# Designing a minibinder against ferredoxin

Target, ferredoxin: MPKVTFLIDNKTAEAQDGELLREVCQKNDFTLPFGCENGLCGTCLVAIKSGAEHLSPKTDQEKETLDVLMAYEDQRLACQCRVRGGDVTFDLE

Starting minibinder: SDEEELKALLKALKKIFESGAVTEEEAKKELSPEEAKVVLYIIEKMREAYESGNYEKLLKVYKILRKLAIEEGSRIFQYVYNIIKKYMGEDNNQ

Co-folded model of the target and the binder:
């Protein structure tokens, strides 16, 4: 089962394969805000420290929002990510 | 043309950065605290691009921001777009 670590909380949780990262964060009380669910707000912007290959591909909407945020290549919108096939570690920066 | 639009954008942004017009406190009057932080994040990223001379990226970002504000109804992008448009329009009214 994928393990998801959020460095700000120093907390690791198990995820079901294919589970939304937002669901994992909310079920485990990670300190990450989700102002929307559709990738139009940017409140859930995170930096993937390891395991980016275990996240679903960027959606088209996510790419546009990340462009407006002028996000670095290692940044994603957590609300647009699903976890599958391995562990992921992320941080706010 | 893209050159004319960029000139207007840069002029508006300069005014915004110099005046300190965008604050978290003012944004919170219309947006949640989390959304207001994203507004400030966008403004700061635009300032960085402006100061570094990355104008092609800045214009691209503005066009996408406008699209998302108008076509997708994003509250955060609408807030930022409306402020930029306000400062573009002020020169035309003088």
């Amino acid at each position: 089962m994928p393990k998801v670590t959020f460095l700000i909380d120093n907390k690791t949780a198990e995820a079901q394969d294919g589970e939304l990262l937002r669901e994992v964060c909310q079920k485990n009380d990670f300190t990450l805000p989700f102002g929307c669910e559709n990738g139009l707000c940017g409140t859930c912007l995170v930096a993937i420290k390891s395991g980016a290959e275990h996240l679903s591909p960027k959606t088209d909407q996510e790419k546009e929002t990340l462009d407006v945020l002028m996000a670095y290549e290692d940044q994603r919108l957590a609300c647009q990510c699903r976890v599958r096939g391995g562990d992921v570690t992320f941080d706010l920066e | 043309s893209d050159e004319e639009e960029l000139k207007a954008l840069l002029k508006a942004l300069k005014k915004i950065f110099e005046s300190g017009a965008v604050t978290e406190e003012e944004a919170k009057k219309e947006l949640s605290p989390e959304e207001a932080k994203v507004v400030l994040y966008i403004i700061e990223k635009m300032r960085e691009a402006y100061e570094s001379g990355n104008y092609e990226k800045l214009l691209k970002v503005y066009k996408i921001l406008r699209k998302l504000a108008i076509e997708e109804g994003s509250r955060i992008f609408q807030y930022v777009y409306n402020i930029i448009k306000k400062y573009m329009g002020e020169d035309n009214n003088q």

All structures and effects on binding described here are computed predictions, not laboratory measurements.

## Around target Met70 and Leu40

Q: What does K57Q, in helix 4, do to the starting design?

A: The candidate scores above the start and becomes the parent, the design on which further replacements are made. Binder Gln57 rests against target Met70, as Lys57 did. The replacement removes a positive charge and shortens the side chain, but the unchanged contact leaves the gain unexplained.

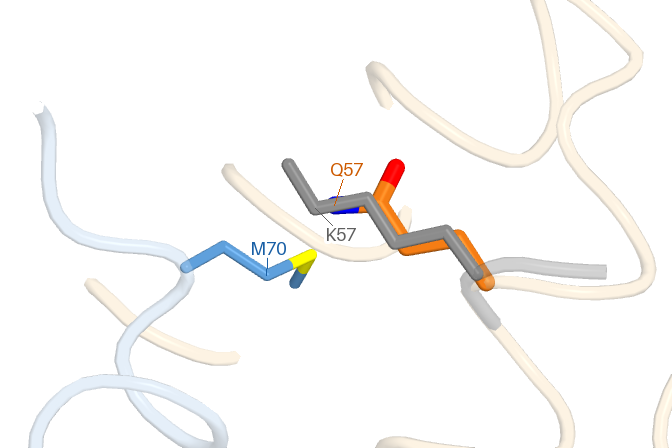
K57Q beside target Met70, with the old side chain in gray, the new one in orange and target residues in blue. The close-ups each come from a single predicted structure, whose polar contacts are dashed; a bond that most other predictions lack is treated as absent in the text.

Q: How does E72K+I76V compare with this parent?

A: It outperforms the parent in silico, and both replacements carry forward. Binder Lys72 keeps the contact with target Leu40, the smaller Val76 still meets target Cys41, and binder Glu34 now reaches target Thr43. Exchanging a negative charge for a positive one may suit this acidic target, though neither replacement is tested alone.

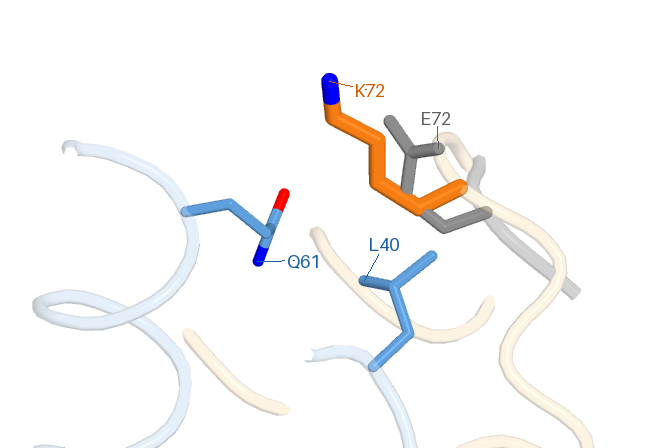
E72K with target Leu40 and Gln61.

## Along target Val68 and Leu69

Q: What follows from Y41R+V61A, in helices 3 and 4?

A: The modelled interaction gets stronger, making this the new parent. Like the tyrosine, binder Arg41 lies against target Leu45 and Leu69, but it also hydrogen-bonds to the target's Leu69 backbone and Gln75. Binder Ala61 only grazes target Val68 and Met70, where valine made fuller contact.

Elsewhere, binder Ile42 gains target Val68, binder Ala49 meets target Met70, and binder Lys45 hydrogen-bonds to target Tyr72, while binder Leu68 eases away from target Glu64. Arginine's bonds and the room left by alanine could both contribute.

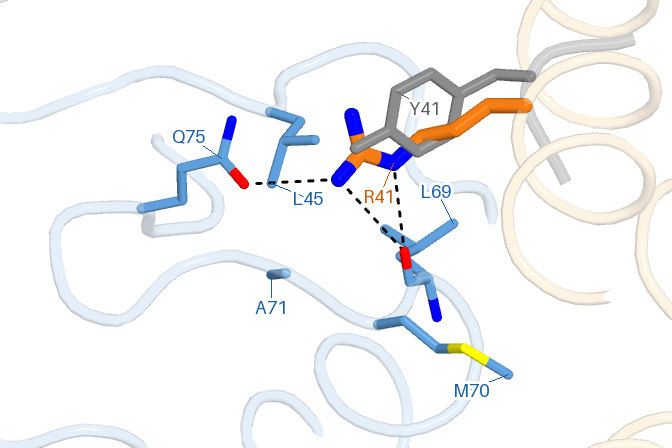
Y41R among target Leu45, Leu69, Met70, Ala71 and Gln75.

Q: Suppose the same positions change again, to give R41M+A61L?

A: This candidate scores far below the parent, which is kept. No reliable bound arrangement emerges, so there are no new contacts to inspect. Methionine cannot make the hydrogen bonds of binder Arg41, and leucine may crowd the space beside target Val68 and Met70.

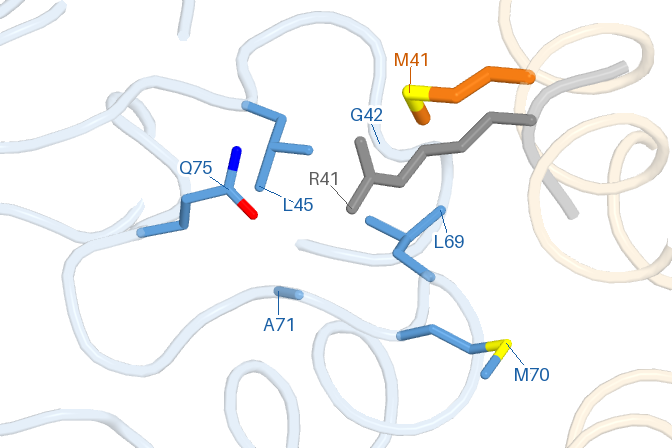
R41M with target Leu45, Leu69, Gln75 and their neighbours.

Q: What is the effect of I42V+L68E?

A: The pair is predicted to be neutral and is not adopted. Binder Val42 keeps target Val68 but loses Leu69. Where binder Leu68 made only glancing contacts, Glu68 meets target Leu40 and hydrogen-bonds to target Gln61 and Thr65, though it sits near the like charge of target Glu64.

Binder Lys72 gains a hydrogen bond to target Gln61 and a salt bridge to target Glu64, while binder Phe77 trades target Leu40 for Leu69. The gains and costs may simply cancel.

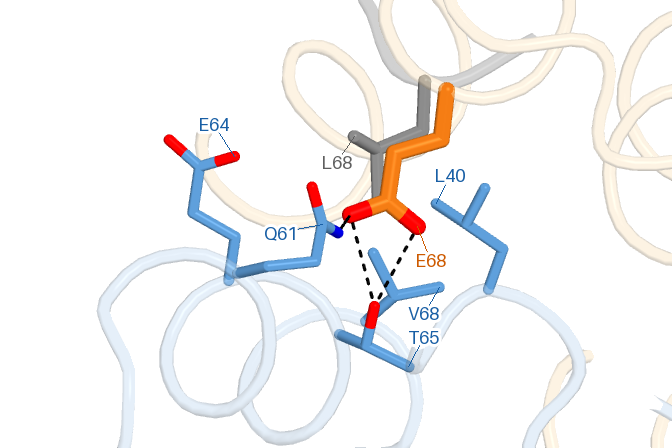
L68E among target Leu40, Gln61, Glu64, Thr65 and Val68.

## The target's Leu40–Cys41 loop and the adjoining surface

Q: How does the design respond to Q57I+S74I?

A: It underperforms the parent in silico. Binder Ile57 still touches target Met70. In the binder's loop, Ile74 lies against target Leu40 and Cys41 but has no hydroxyl, and Ser74's hydrogen bond to the target Leu40 backbone disappears. Binder Phe77 gains target Cys41, while Lys72 and Val76 lose their contacts. Disturbing this loop is a plausible cost, though Ile57 may share the blame.

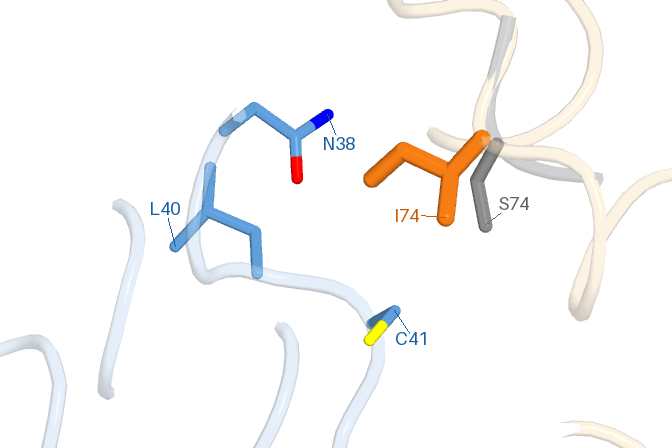
S74I beside target Asn38, Leu40 and Cys41.

Q: Where does I42V+L58F stand?

A: It scores below the parent. Binder Val42 again loses target Leu69, and Phe58 only brushes target Met70, as leucine did. Added contacts of binder Lys67 with target Glu64 and binder Phe77 with target Leu69 do not make up the difference. Since I42V also appeared in a neutral pair, the bulky Phe58 is suspect, although Glu68 could have masked a cost of valine there.

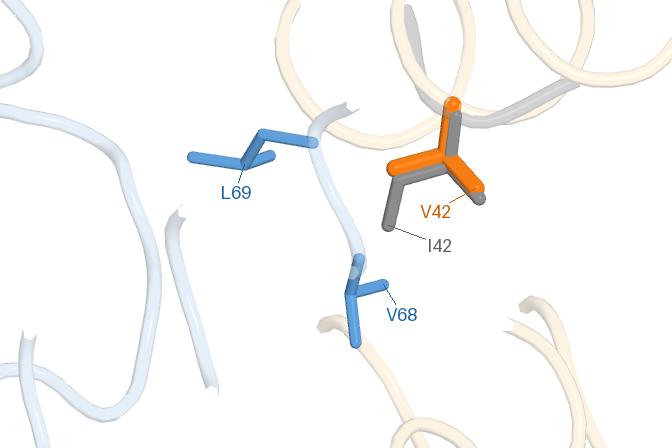
I42V next to target Val68 and Leu69.

Q: What happens with R41D+F77K?

A: The pair is predicted to be strongly deleterious, and the binder cannot be placed with any certainty. Aspartate is short and cannot donate the hydrogen bonds of binder Arg41. Lysine puts a charge where the ring of binder Phe77 covered target Leu40, Thr65 and Val68. Either loss could be serious.

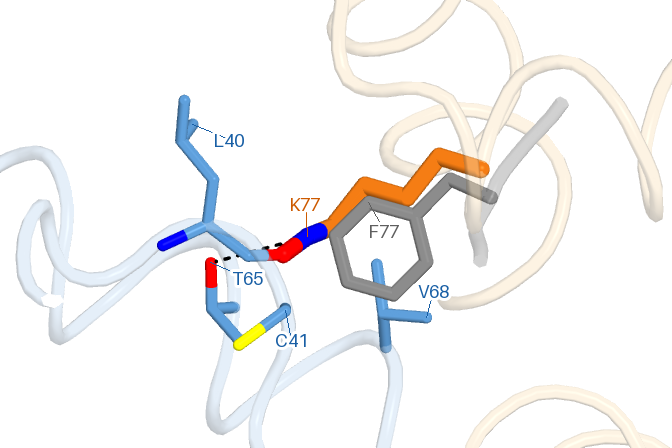
F77K with target Leu40, Cys41, Thr65 and Val68.

Q: And with Q57L+F77Y?

A: The modelled interaction gets much weaker. Binder Leu57 keeps target Met70. Binder Tyr77 holds target Leu40 and Val68, exchanges Thr65 for Cys41, and hydrogen-bonds to the target Leu40 backbone. Meanwhile binder Ser74 loses its bond to that backbone and its other contact with Leu40, and binder Val76 leaves target Cys41. The added hydroxyl may displace the serine, although the effect of Leu57 cannot be separated out.

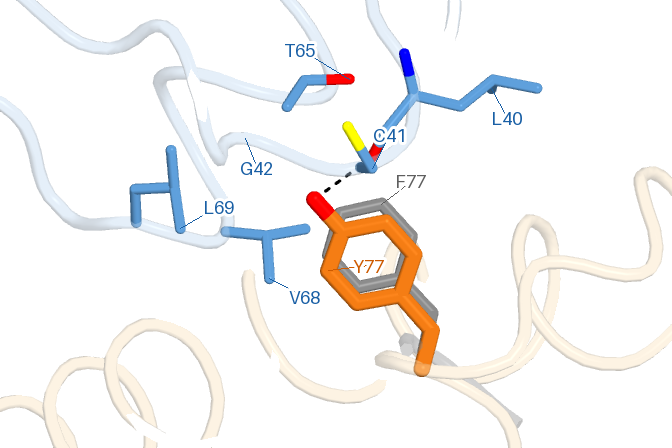
F77Y among target Leu40, Cys41, Thr65, Val68 and nearby residues.

## Binder helix 5

Q: Does I84L change the prediction?

A: It scores about level with the parent, so Ile84 stays. Neither side chain has a lasting contact with the target, and the two are alike in size and hydrophobicity.

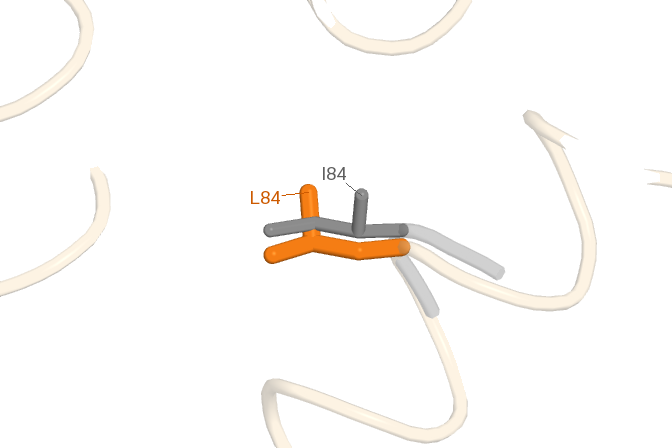
I84L, with no target residue close enough to be drawn.

## Polar contacts and their neighbours

Q: What comes of R41Q+K72Y?

A: The candidate is predicted to be deleterious. Binder Gln41 just skims target Leu45, giving up arginine's contact with target Leu69 and its hydrogen bonds. Glutamine can donate such bonds but is probably too short here. Binder Tyr72 keeps target Leu40, though the loss of lysine's positive charge may also matter.

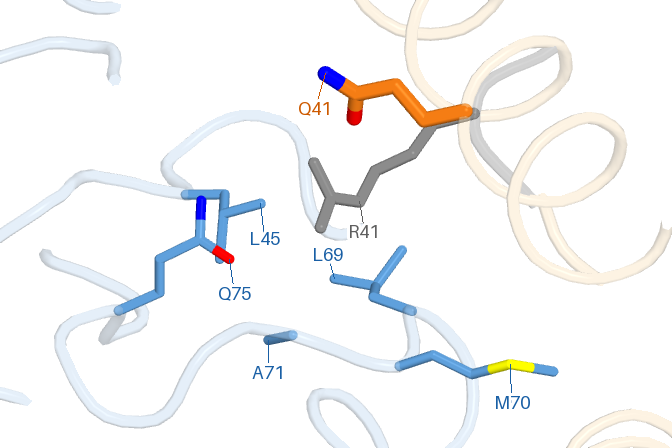
R41Q with target Leu45, Leu69, Met70, Ala71 and Gln75.

Q: How does K67L+S74E fare?

A: It underperforms the parent in silico by a wide margin. Binder Leu67 cannot form lysine's salt bridge and scarcely reaches target Glu64. Binder Glu74 touches target Leu40 and Cys41 but lacks serine's backbone hydrogen bond, and binder Val76 loses target Cys41. Both replacements remove a polar link and make the binder more negative, probably a poor match for an acidic partner.

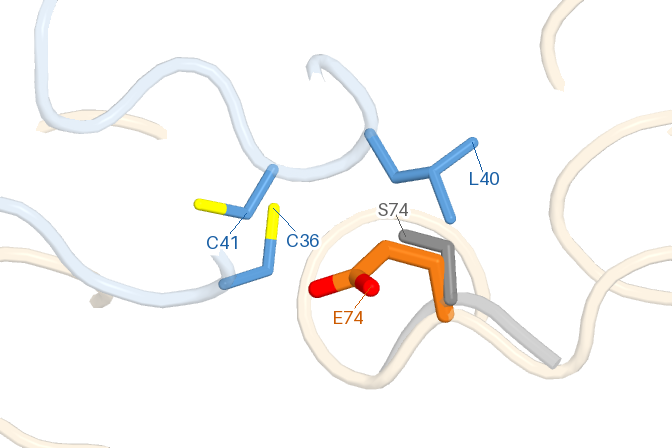
S74E beside target Cys36, Leu40 and Cys41.

Q: What does K45E+Q57Y do?

A: The modelled interaction weakens sharply. Both binder positions still touch target Met70, but Glu45 lacks the hydrogen bond that Lys45 made to target Tyr72. The charge reversal or the bulk of Tyr57 may add to the cost. Gln57 has now given way to isoleucine, leucine and tyrosine in lower-scoring candidates, though always alongside another replacement.

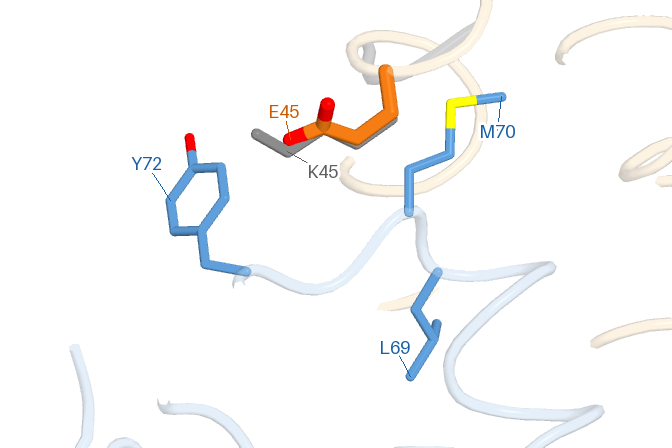
K45E near target Leu69, Met70 and Tyr72.

Q: What about the opposite charge reversals in E34K+K60E?

A: Together they score below the parent. Binder Lys34 touches target Pro33 and Thr43 just as glutamate did. Binder Lys60 had formed a salt bridge with target Asp67, whereas Glu60 makes no persistent contact. With the binder's net charge unchanged, that lost pairing is the likelier cause.

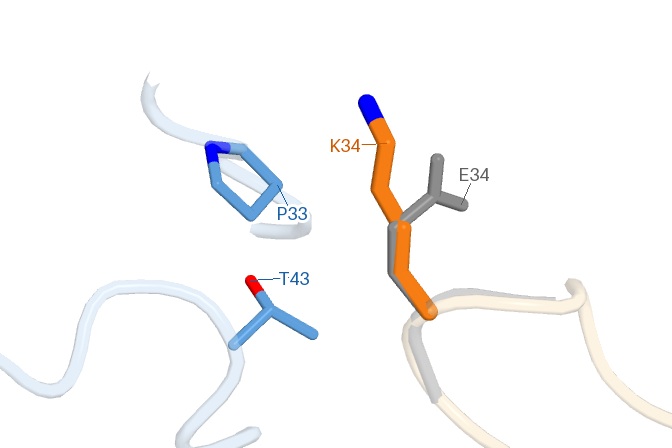
E34K beside target Pro33 and Thr43.

## Near the binder's C-terminus

Q: Does D91A make a difference?

A: It is predicted to be neutral and is not retained. Neither Asp91 nor Ala91 engages the target steadily. Binder Leu68 picks up a contact with target Glu64, but neither this nor the removal of a negative charge brings a clear gain.

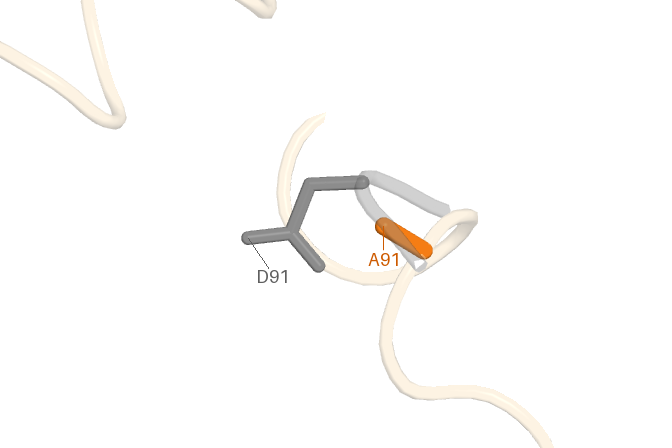
D91A, with no target residue near enough to show.

## Binder helix 3 and the following loop

Q: How does I42K+K45E compare?

A: It scores far below the parent, with no dependable model of the complex. Lys42 would bring a charge against the hydrophobic target Val68 and Leu69, which isoleucine suits well. Glu45 again removes the lysine that bonded to target Tyr72. Both candidates containing K45E fare very poorly, but neither isolates it.

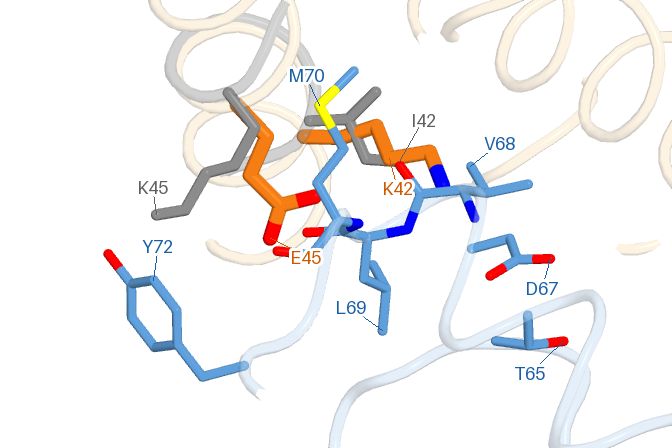
I42K+K45E laid onto the parent's pose, with target Asp67, Val68, Leu69, Met70 and Tyr72.

Q: What is the result of E35S+V38M?

A: The modelled interaction becomes much weaker. Binder Ser35, like the glutamate, is only marginally in touch with target Thr43. Binder Met38 keeps valine's contacts with target Gly42 and Thr43 and extends to target Leu69. Binder Arg41 loses its contact with that leucine and its hydrogen bonds to the target's Leu69 backbone and Gln75. The longer methionine seems to displace the arginine, although Ser35 cannot be ruled out.

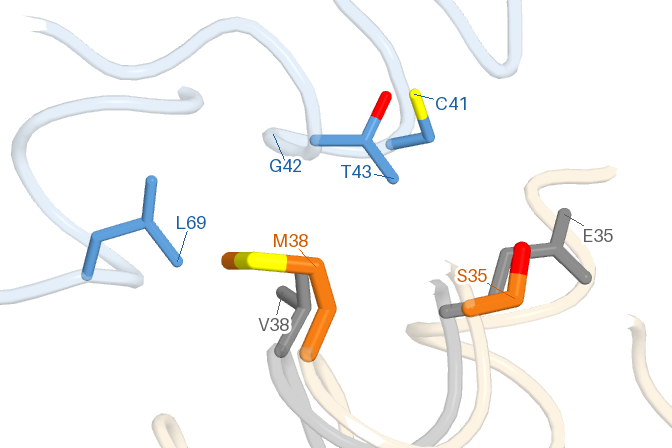
E35S+V38M with target Cys41, Gly42, Thr43 and Leu69.

Q: What does N54D do?

A: It performs about as well as the parent in silico, and Asn54 remains. This binder loop position forms no stable target contact with either side chain, which may be why the added charge matters little.

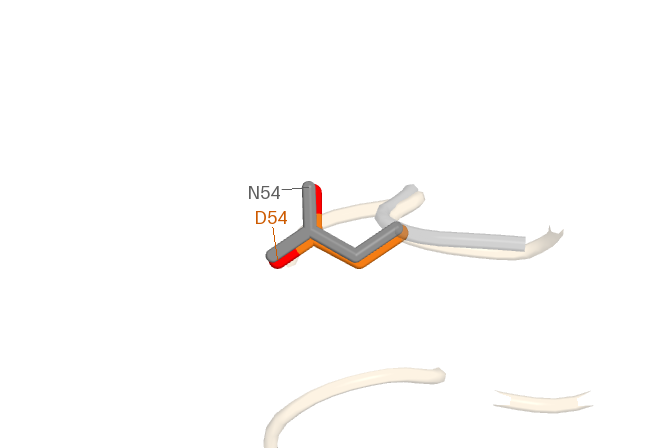
N54D, with no target residue within drawing range.

## What ferredoxin wants from a binder

The best design carries Y41R+K57Q+V61A+E72K+I76V. It scores far above the start, and its interface is predicted with confidence.

Final sequence: SDEEELKALLKALKKIFESGAVTEEEAKKELSPEEAKVVLRIIEKMREAYESGNYEQLLKAYKILRKLAIEKGSRVFQYVYNIIKKYMGEDNNQ

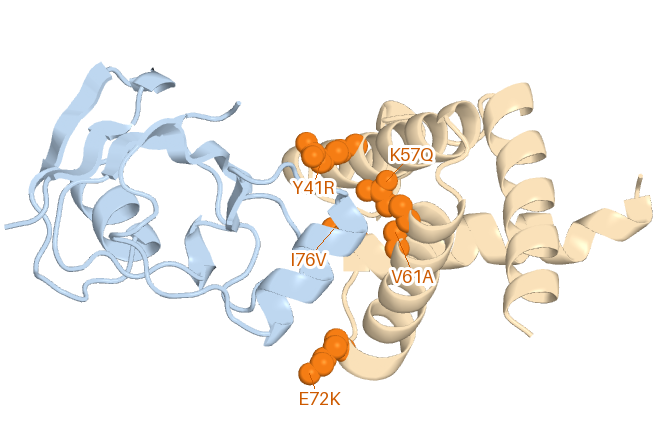
The whole final complex, with the target in pale blue, the binder in pale orange and side chains that differ from the start as orange spheres.

The predictions favor hydrophobic cover for the target's Leu40, Val68 and Leu69, supplied by binder Ile42, Ile64, Leu65 and Phe77. They also favor compact side chains nearby: binder Val38 at target Gly42 and Thr43, Ala49 and Ala61 near target Met70, and Val76 at target Cys41.

Around this core, the favored polar residues have specific partners. Binder Arg41 reaches the target's Leu69 backbone and Gln75, binder Lys45 bonds to target Tyr72, and the small binder Ser74 bonds to the target Leu40 backbone. Binder Lys60 and Lys67 pair with target Asp67 and Glu64. Neutral, polar Gln57 is preferred to lysine beside target Met70, and Lys72 belongs to a favorable pair beside target Leu40.

The predictions argue against charges at binder positions 42 and 77, extra bulk at 38, 58, 61 and 74, shorter side chains at 41, and acids in place of Lys45 or Lys60. Most of this evidence comes from paired replacements, so individual assignments remain inferences. The replacements tried at 54, 84 and 91, away from the interface, change little. Above all, the predictions favor new contacts that leave existing ones intact: Tyr77 and Met38 each add a contact while a neighbour loses its hydrogen bonding, and both candidates score far below the parent.